The target is a GH10 domain-containing protein from Euthyneura, and the binder is an 80-residue minibinder.

Target sequence: MNASRALANGHPITTHPDYTRAVAATEELHRLGLKVRGHCMFWANPEKEPNWVKALSGQDLKHAVDERIRFMTSITKGKLSHWDVYNEDLHFHMYEEHTGDYGYIQHMFRTVHAADPTPLLFLNDYNIVAQGSYTLAYLSQIQKLKAANVGLGGVGIQSHYKDFTEPDLTLVKY
Starting binder sequence: MEPIDLDEIRELAEALEDEDDPGIKELFIEADGTAFILFSDDEDAEFDEDDEDEDDDELYATLDQFGDLHLSIARRLRRR

A model of the two together, with the target as the first chain:
């Protein structure tokens, strides 16, 4: 099986979605001195990932992860100021569950940084302020990544006027 | 730099909730302590009309996972 077919909706590099216009715009914004954020490299929520990714596990998924990083960094290298590396991982754990590696986020961060050291690498998540248990879980994850020396460059907190959800206490135990 | 402080996160996030705006606001805190709010509302013309915010505001773009690029306004919060 060829992990290159894992790119852009399971198609090898050129069909869906087409990054050509967005990359050209990113390059122009960069030349103008404007900042560009990648959101995101991986999304922990299965509903936000393509069906073919959700079907992968083990080494097949690990290979697809590395190929996603290689592809996205190859088209954006040096042009982004910010990557959200693994979005919403306090609420969902698809990659950890399917790879069997509950520290897999560390590999994701290290691999992105090695491929492109320019962008600051971010966590990003929601409900962080609404519930103290999520606040503590996020701080714990931040401290863990800093102790692992993965190159954590920052953290994001999404807040919407009506964006309230019940806490998932399973995350607090970790 | 210094560890991210729980009380500091709460204070910055509470500033986000002071606005009764239905738009999307995201708070970012960099490892060196620099923080900014990203305003990503389709109806963000109100942000462009505030002359007093121009000193701290800059354009910011987001490349999403579908190959689209979205423009936003970033406002720096802490510069200490």
């Amino acid at each position: 099986m060829n992990a290159s077919r894992a790119l852009a909706n399971g198609h090898p590099i050129t069909t869906h979605p087409d990054y050509t216009r967005a990359v050209a715009a990113t390059e122009e914004l960069h030349r103008l001195g404007l900042k560009v954020r990648g959101h995101c490299m991986f999304w922990a929520n299965p509903e936000k990932e393509p069906n073919w990714v959700k079907a992968l596990s083990g080494q097949d998924l690990k290979h697809a992860v590395d190929e996603r990083i290689r592809f996205m960094t190859s088209i954006t290298k040096g042009k982004l100021s910010h990557w959200d590396v693994y979005n919403e991982d306090l609420h969902f754990h698809m990659y950890e569950e399917h790879t069997g590696d509950y520290g897999y986020i560390q590999h994701m961060f290290r691999t992105v940084h090695a491929a492109d050291p320019t962008p600051l690498l971010f966590l990003n998540d929601y409900n962080i302020v609404a519930q103290g248990s999520y606040t503590l879980a996020y701080l714990s994850q931040i401290q863990k990544l800093k102790a692992a020396n993965v190159g954590l460059g920052g953290v994001g907190i999404q807040s919407h006027y009506k964006d309230f959800t019940e806490p998932d206490l399973t995350l607090v135990k970790y | 730099m210094e560890p991210i402080d729980l009380d500091e996160i709460r204070e910055l996030a509470e500033a986000l909730e002071d606005e009764d705006d239905p738009g999307i606001k995201e708070l970012f805190i960099e490892a060196d302590g620099t923080a900014f709010i990203l305003f990503s509302d389709d109806e963000d013309a109100e942000f462009d009309e505030d002359d007093e915010d121009e000193d701290d505001d800059e354009l910011y773009a987001t490349l999403d996972q579908f190959g689209d690029l979205h423009l936003s306004i970033a406002r720096r919060l802490r510069r200490r």

Everything described here, structures and outcomes alike, is computed; none of it has been measured. Each mutant is compared with the reference, meaning the best design so far, which at first is the starting design.

The first mutant is D21I/F28E. In the reference, D21 sits in a binder loop and only grazes the target's Y161, while F28, on strand 1, lies against the target's R37, H82, F122 and G156. The mutant comes out behind in the prediction, so the reference stays. The binder settles in a shifted pose, where I21 reaches the target's I142, Q143 and K146, and E28 forms a salt bridge with R37. However, E26 loses its own salt bridge with that same arginine, and K25 loses its backbone pairing with S159. A likely reason is that a charged side chain is a poor substitute for an aromatic one beside F122, though the two mutations can't be separated.

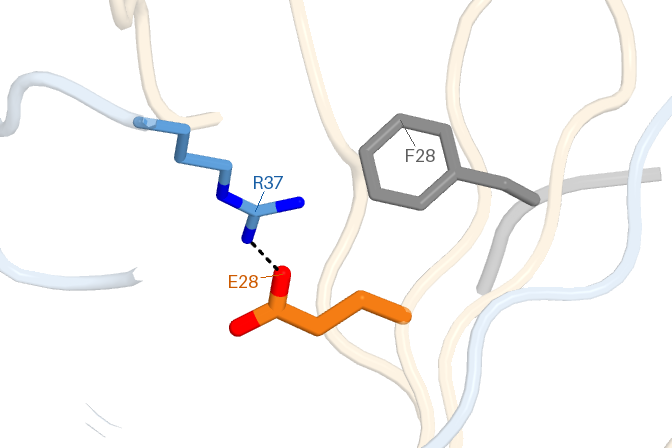
F28E, with the old side chain in gray, the new one in orange and the target's R37 in blue; the old binder is laid onto the new pose. Only one of the repeated predictions is pictured each time, with dashes for its possible hydrogen bonds; the description keeps to bonds found in a majority of the models.

A13L/L16F changes two residues on helix 1. A13 touches the target's V129, and L16 makes only slight contact with S159. This mutant comes out ahead in the prediction and becomes the reference. L13 now covers the target's I128, V129 and I157, and F16 reaches V129 and I157. Larger apolar side chains probably suit this greasy patch better, although the pair doesn't show how much each one contributes.

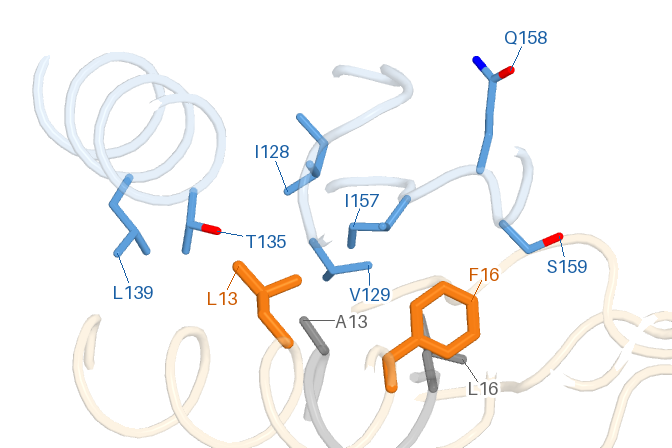
A13L and L16F near the target's I128, V129, L139 and I157, with the old binder laid onto the new pose.

I24G/E30S alters strand 1 and the loop just before it. The backbone of I24 hydrogen-bonds to the target's S159, and E30 lies over L120 and F122. In the prediction, the mutant comes out behind, and the reference is kept. G24 loses that hydrogen bond, and S30 has only faint contact with L120 and F122. Serine is probably too small to cover these two residues, but the loss at G24 may matter as well.

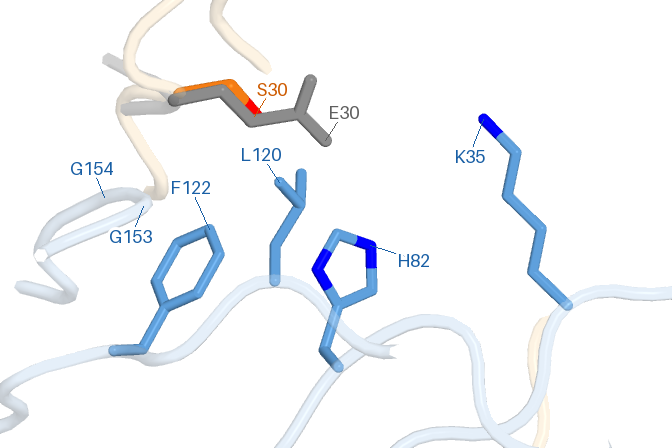
E30S beside the target's L120 and F122.

In L63R/Q65L, both positions lie near the target's Y19. L63, on strand 3, rests against Y19 and pairs through its backbone with R37 and H39. Q65, in the following loop, makes a backbone hydrogen bond to Y19 and sits against W43. The prediction puts this mutant far behind, and the reference stands. R63 loses the backbone pairing and keeps only a light touch on H39, while L65 loses both its hydrogen bond and its W43 contact. One plausible cause is the positive charge of R63, brought close to the target's own R37.

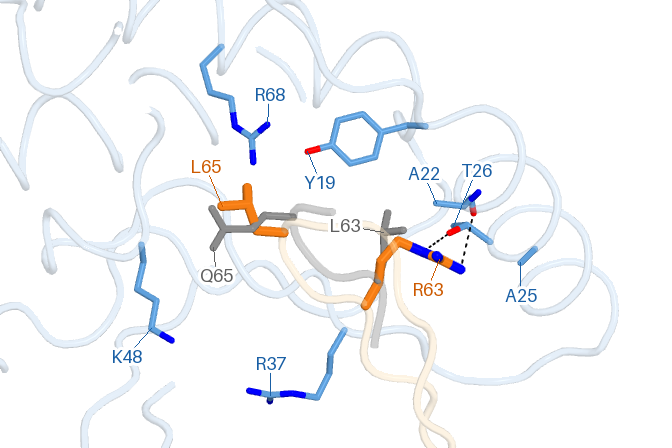
L63R and Q65L around the target's Y19, R37, K48 and R68.

F16L/E17S returns to helix 1, where F16 covers the target's V129 and I157 and its neighbor E17 also touches V129. The mutant comes out behind in the prediction, leaving the reference unchanged. L16 now only brushes V129, and S17 has no lasting contact with the target. Both new side chains are smaller than the old ones, which probably leaves V129 less covered; the pair doesn't say which loss weighs more.

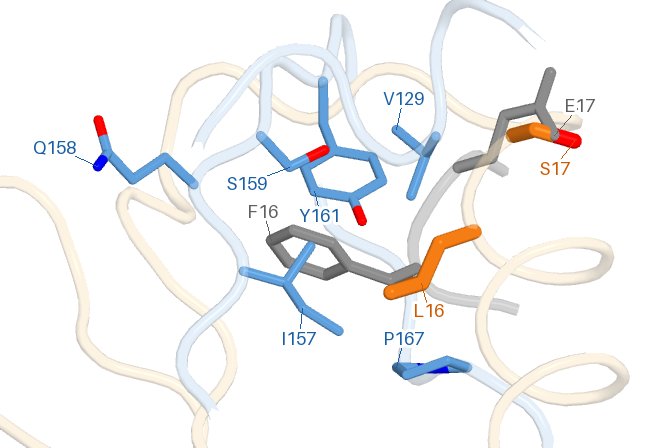
F16L and E17S near the target's V129 and I157.

L59F/L63N makes two changes on strand 3. L59 lightly touches the target's L34 and K35, and L63 has the Y19 contact and backbone pairing already described. Again the prediction places the mutant far behind, and it isn't adopted. F59 gains a firmer contact with L34. N63 keeps its backbone pairing with R37 and H39 and adds a hydrogen bond to T26, but it gives up Y19. Replacing an apolar side chain with a polar one at 63 is a likely cost, even with the strand pairing intact.

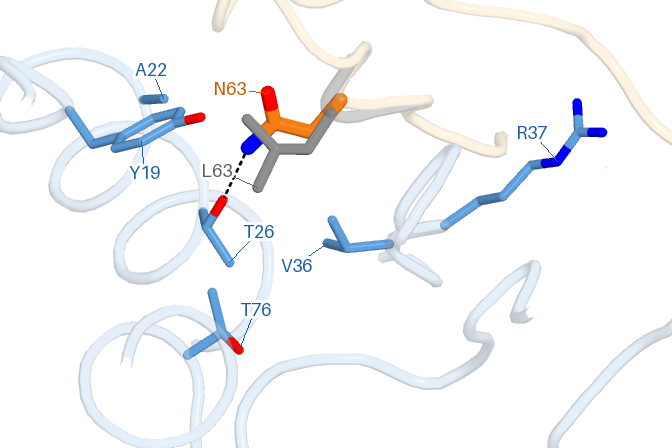
L63N near the target's Y19, T26 and R37.

D20Q/G67R pairs a loop position with one on strand 4. D20 has no lasting contact with the target, whereas G67 passes close to P17, D18, Y19 and A22. This mutant comes out far behind in the prediction, so the reference remains. Q20 still makes no lasting contact, and neither does R67. The pose shifts, and both L63 and Q65 lose their hold on Y19. Arginine is probably too bulky for a spot where glycine has no side chain at all.

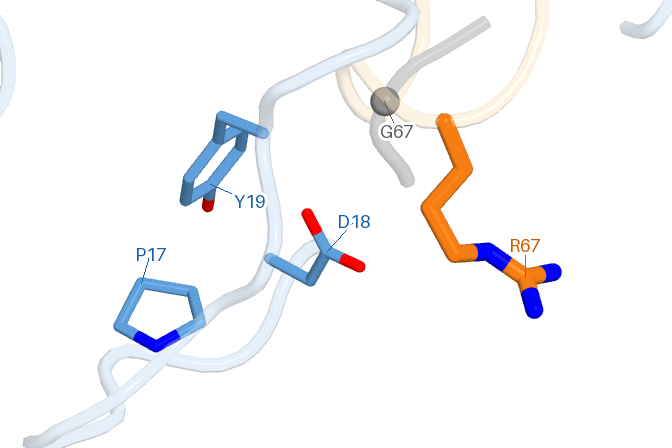
G67R beside the target's P17, D18 and Y19.

L27F/E30Q brings two mutations on strand 1. L27 pairs with the target's I157 through its backbone and also covers it with its side chain; E30 lies over L120 and F122. The mutant comes out behind in the prediction, and the reference holds. F27 keeps the backbone pairing but loses the side-chain contact, while Q30 keeps L120 and loses F122. Glutamine removes the charge of E30 but is still polar, which may suit these apolar neighbors poorly.

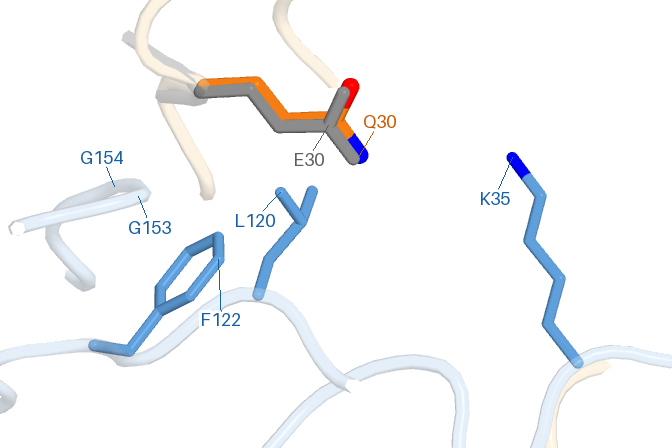
E30Q beside the target's L120 and F122.

I4L/E30F changes the loop near the start of the binder and, once more, strand 1. The backbone of I4 hydrogen-bonds to the target's K146, and E30 again lies over L120 and F122. This one comes out ahead in the prediction, and both mutations are carried forward in the new reference. L4 keeps its hydrogen bond and now also rests against K146, L152 and G154. F30 stays on L120 and F122, and nearby E2 gains a salt bridge with K146. An aromatic side chain is probably a better match than a charged one for L120 and F122, but I4L may contribute too.

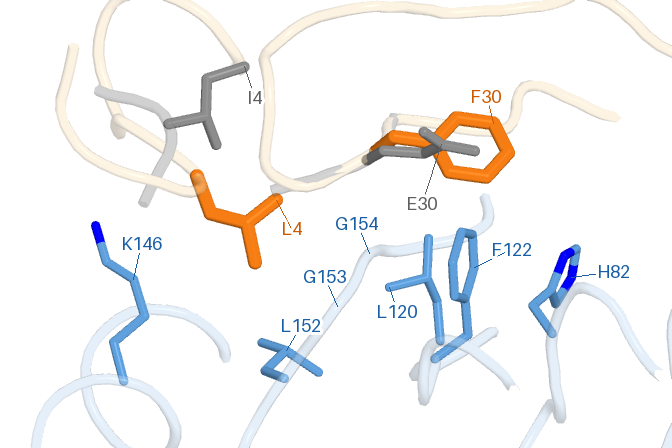
I4L near the target's K146 and L152, and E30F near L120 and F122.

Y60W/Q65Y places two aromatic residues at the strand 3 end of the interface. Y60 touches the target's K35, R37 and H82. Q65 has its backbone hydrogen bond to Y19 and its W43 contact, and its side chain also hydrogen-bonds to the backbone of K48. The mutant comes out level with the reference in the prediction and isn't adopted. W60 keeps only K35. Y65 keeps the Y19 bond, pairs with H39 through its backbone, and reaches C40, W43, E49 and R68, with a hydrogen bond to E49. The gains at 65 may offset the losses at 60.

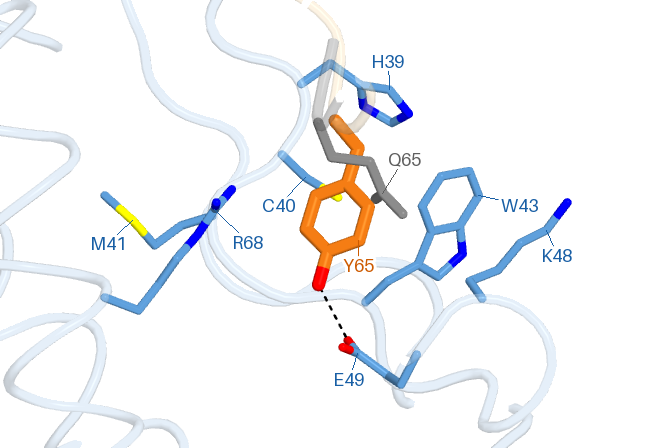
Q65Y among the target's H39, C40, W43, E49 and R68.

K25R/L27I makes two conservative changes on strand 1, where K25 pairs with the target's S159 through its backbone and L27 both pairs with I157 and covers it. Even so, the mutant comes out behind in the prediction, and the reference stays in place. R25 and I27 keep their backbone pairing, but I27 no longer covers I157 with its side chain, and F16 loses I157 as well. Isoleucine is as greasy as leucine, so its different shape may be what matters.

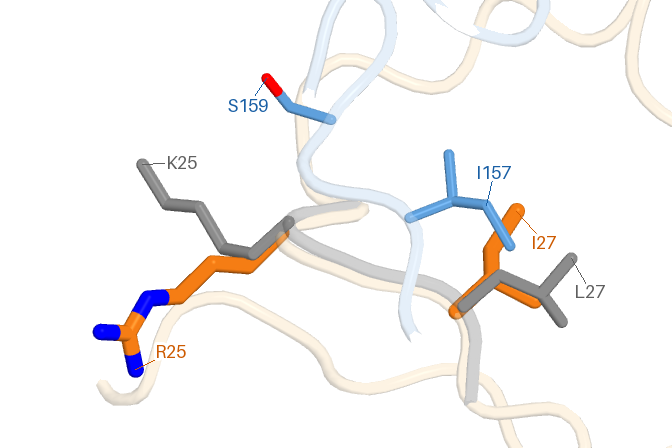
K25R and L27I beside the target's S159 and I157.

D20E/E26Q combines the non-contacting loop position with E26 on strand 1, which forms a salt bridge with the target's R37 and lies against Q158. In the prediction, this mutant comes out even with the reference, which is retained. E20 grazes Y161. Q26 gives up the salt bridge, hydrogen-bonds to N124 and to the backbone of I157, and stays on Q158. The new hydrogen bonds plausibly make up for the lost charge pairing.

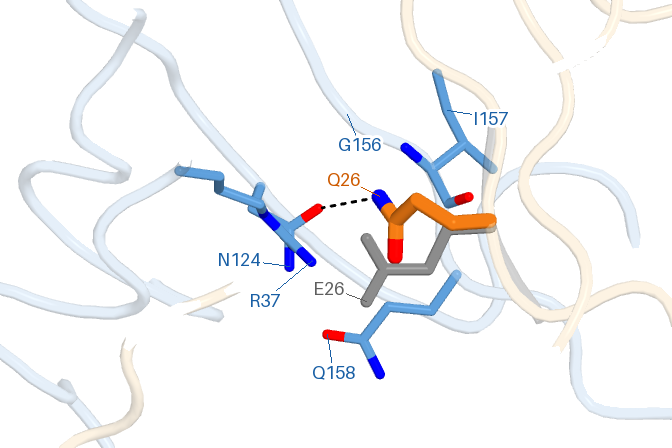
E26Q near the target's R37, N124, I157 and Q158.

E26Q/Q65Y joins two mutations already seen with other partners. E26 again starts with its R37 salt bridge, and Q65 with its contacts to Y19, W43 and K48. The prediction has the mutant neither ahead nor behind, and the reference doesn't change. Q26 hydrogen-bonds to N124, and Y65 once more reaches C40, W43, E49 and R68. Elsewhere, F16 trades V129 for S159. Gains and losses may roughly cancel.

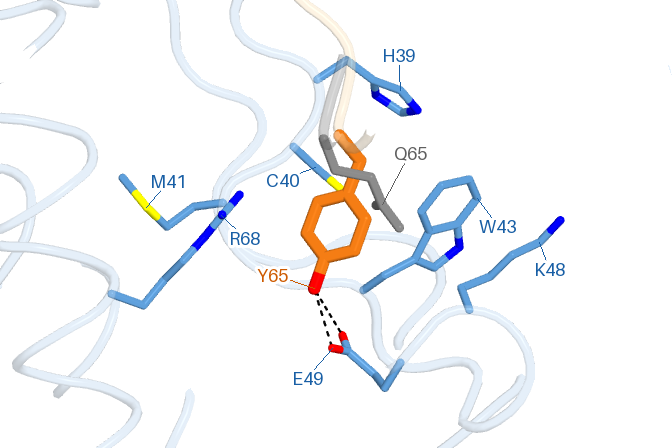
Q65Y near the target's C40, W43, E49 and R68.

D20E/Q65Y keeps the tyrosine but pairs it with the loop change at D20, which has no lasting contact in the reference. This mutant, too, comes out on a par with the reference in the prediction and isn't carried forward. E20 stays clear of the target. Y65 rests against the target's M1, C40, W43 and R68, and hydrogen-bonds to E49. The extra contacts don't explain why the prediction fails to improve.

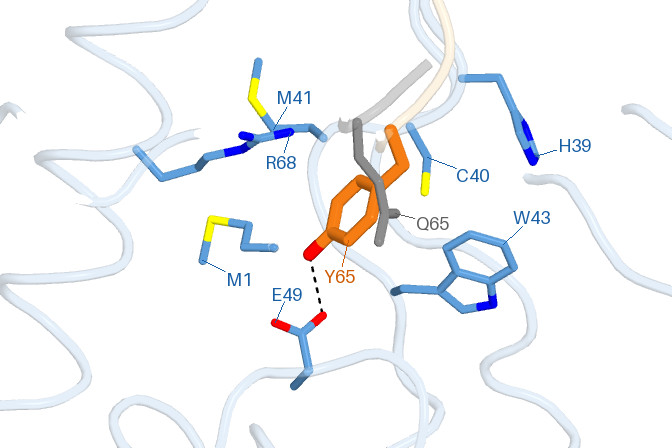
Q65Y near the target's M1, C40, W43, E49 and R68.

L6K/I9M changes helix 1, where L6 lies on the target's I142 and Q143, and I9 on L139 and I142. The mutant comes out behind in the prediction, and the reference is kept. K6 moves to L136, M9 touches L139 and I157, and neither holds I142; L4 also loses its contact with K146. A charged lysine is probably a poor replacement for leucine on this largely apolar surface, though I9M may share the blame.

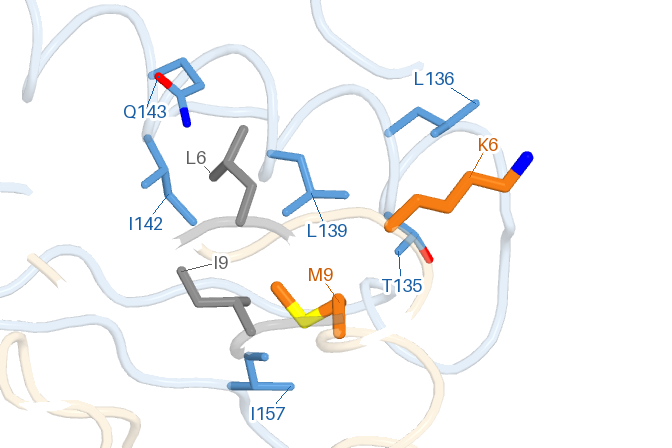
L6K and I9M near the target's L136, L139, I142 and Q143.

The best design overall is therefore the I4L/E30F mutant, which also carries A13L/L16F. It comes out far ahead of the starting design in the prediction.

Final binder sequence: MEPLDLDEIRELLEAFEDEDDPGIKELFIFADGTAFILFSDDEDAEFDEDDEDEDDDELYATLDQFGDLHLSIARRLRRR

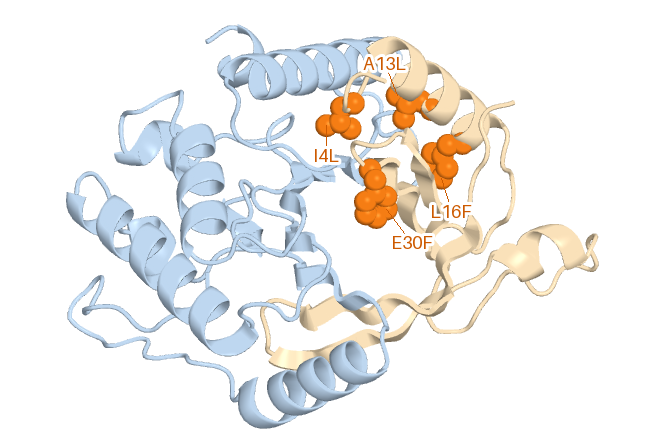
The whole final complex, with the target in pale blue, the binder in pale orange and the side chains that differ from the start as orange spheres.

For this target, the predictions favor an apolar face on helix 1: leucine at 6 and 13, isoleucine at 9 and phenylalanine at 16, set against L139, I142, V129 and I157. On strand 1, they favor leucine at 27, since phenylalanine and isoleucine both lose its side-chain contact with I157, and an aromatic residue at 28. They also favor phenylalanine at 30, over L120 and F122, where the mutants with serine or glutamine come out behind. Leucine at 4 belongs to a favorable pair, so its own share is unknown.

Around Y19, leucine at 63 and glycine at 67 look worth keeping; the mutants that replace them with polar or charged residues fall far behind, always with a second mutation present. Some positions are more forgiving. Glutamate or glutamine at 26 and glutamine or tyrosine at 65 give similar predictions, but leucine at 65 appears only in a mutant that falls far behind. What the predictions advise against is charge on the apolar patches, bulk at 67, and small side chains where V129, L120 and F122 need cover. Because every mutant combines two mutations, these preferences are best held as expectations, not settled rules.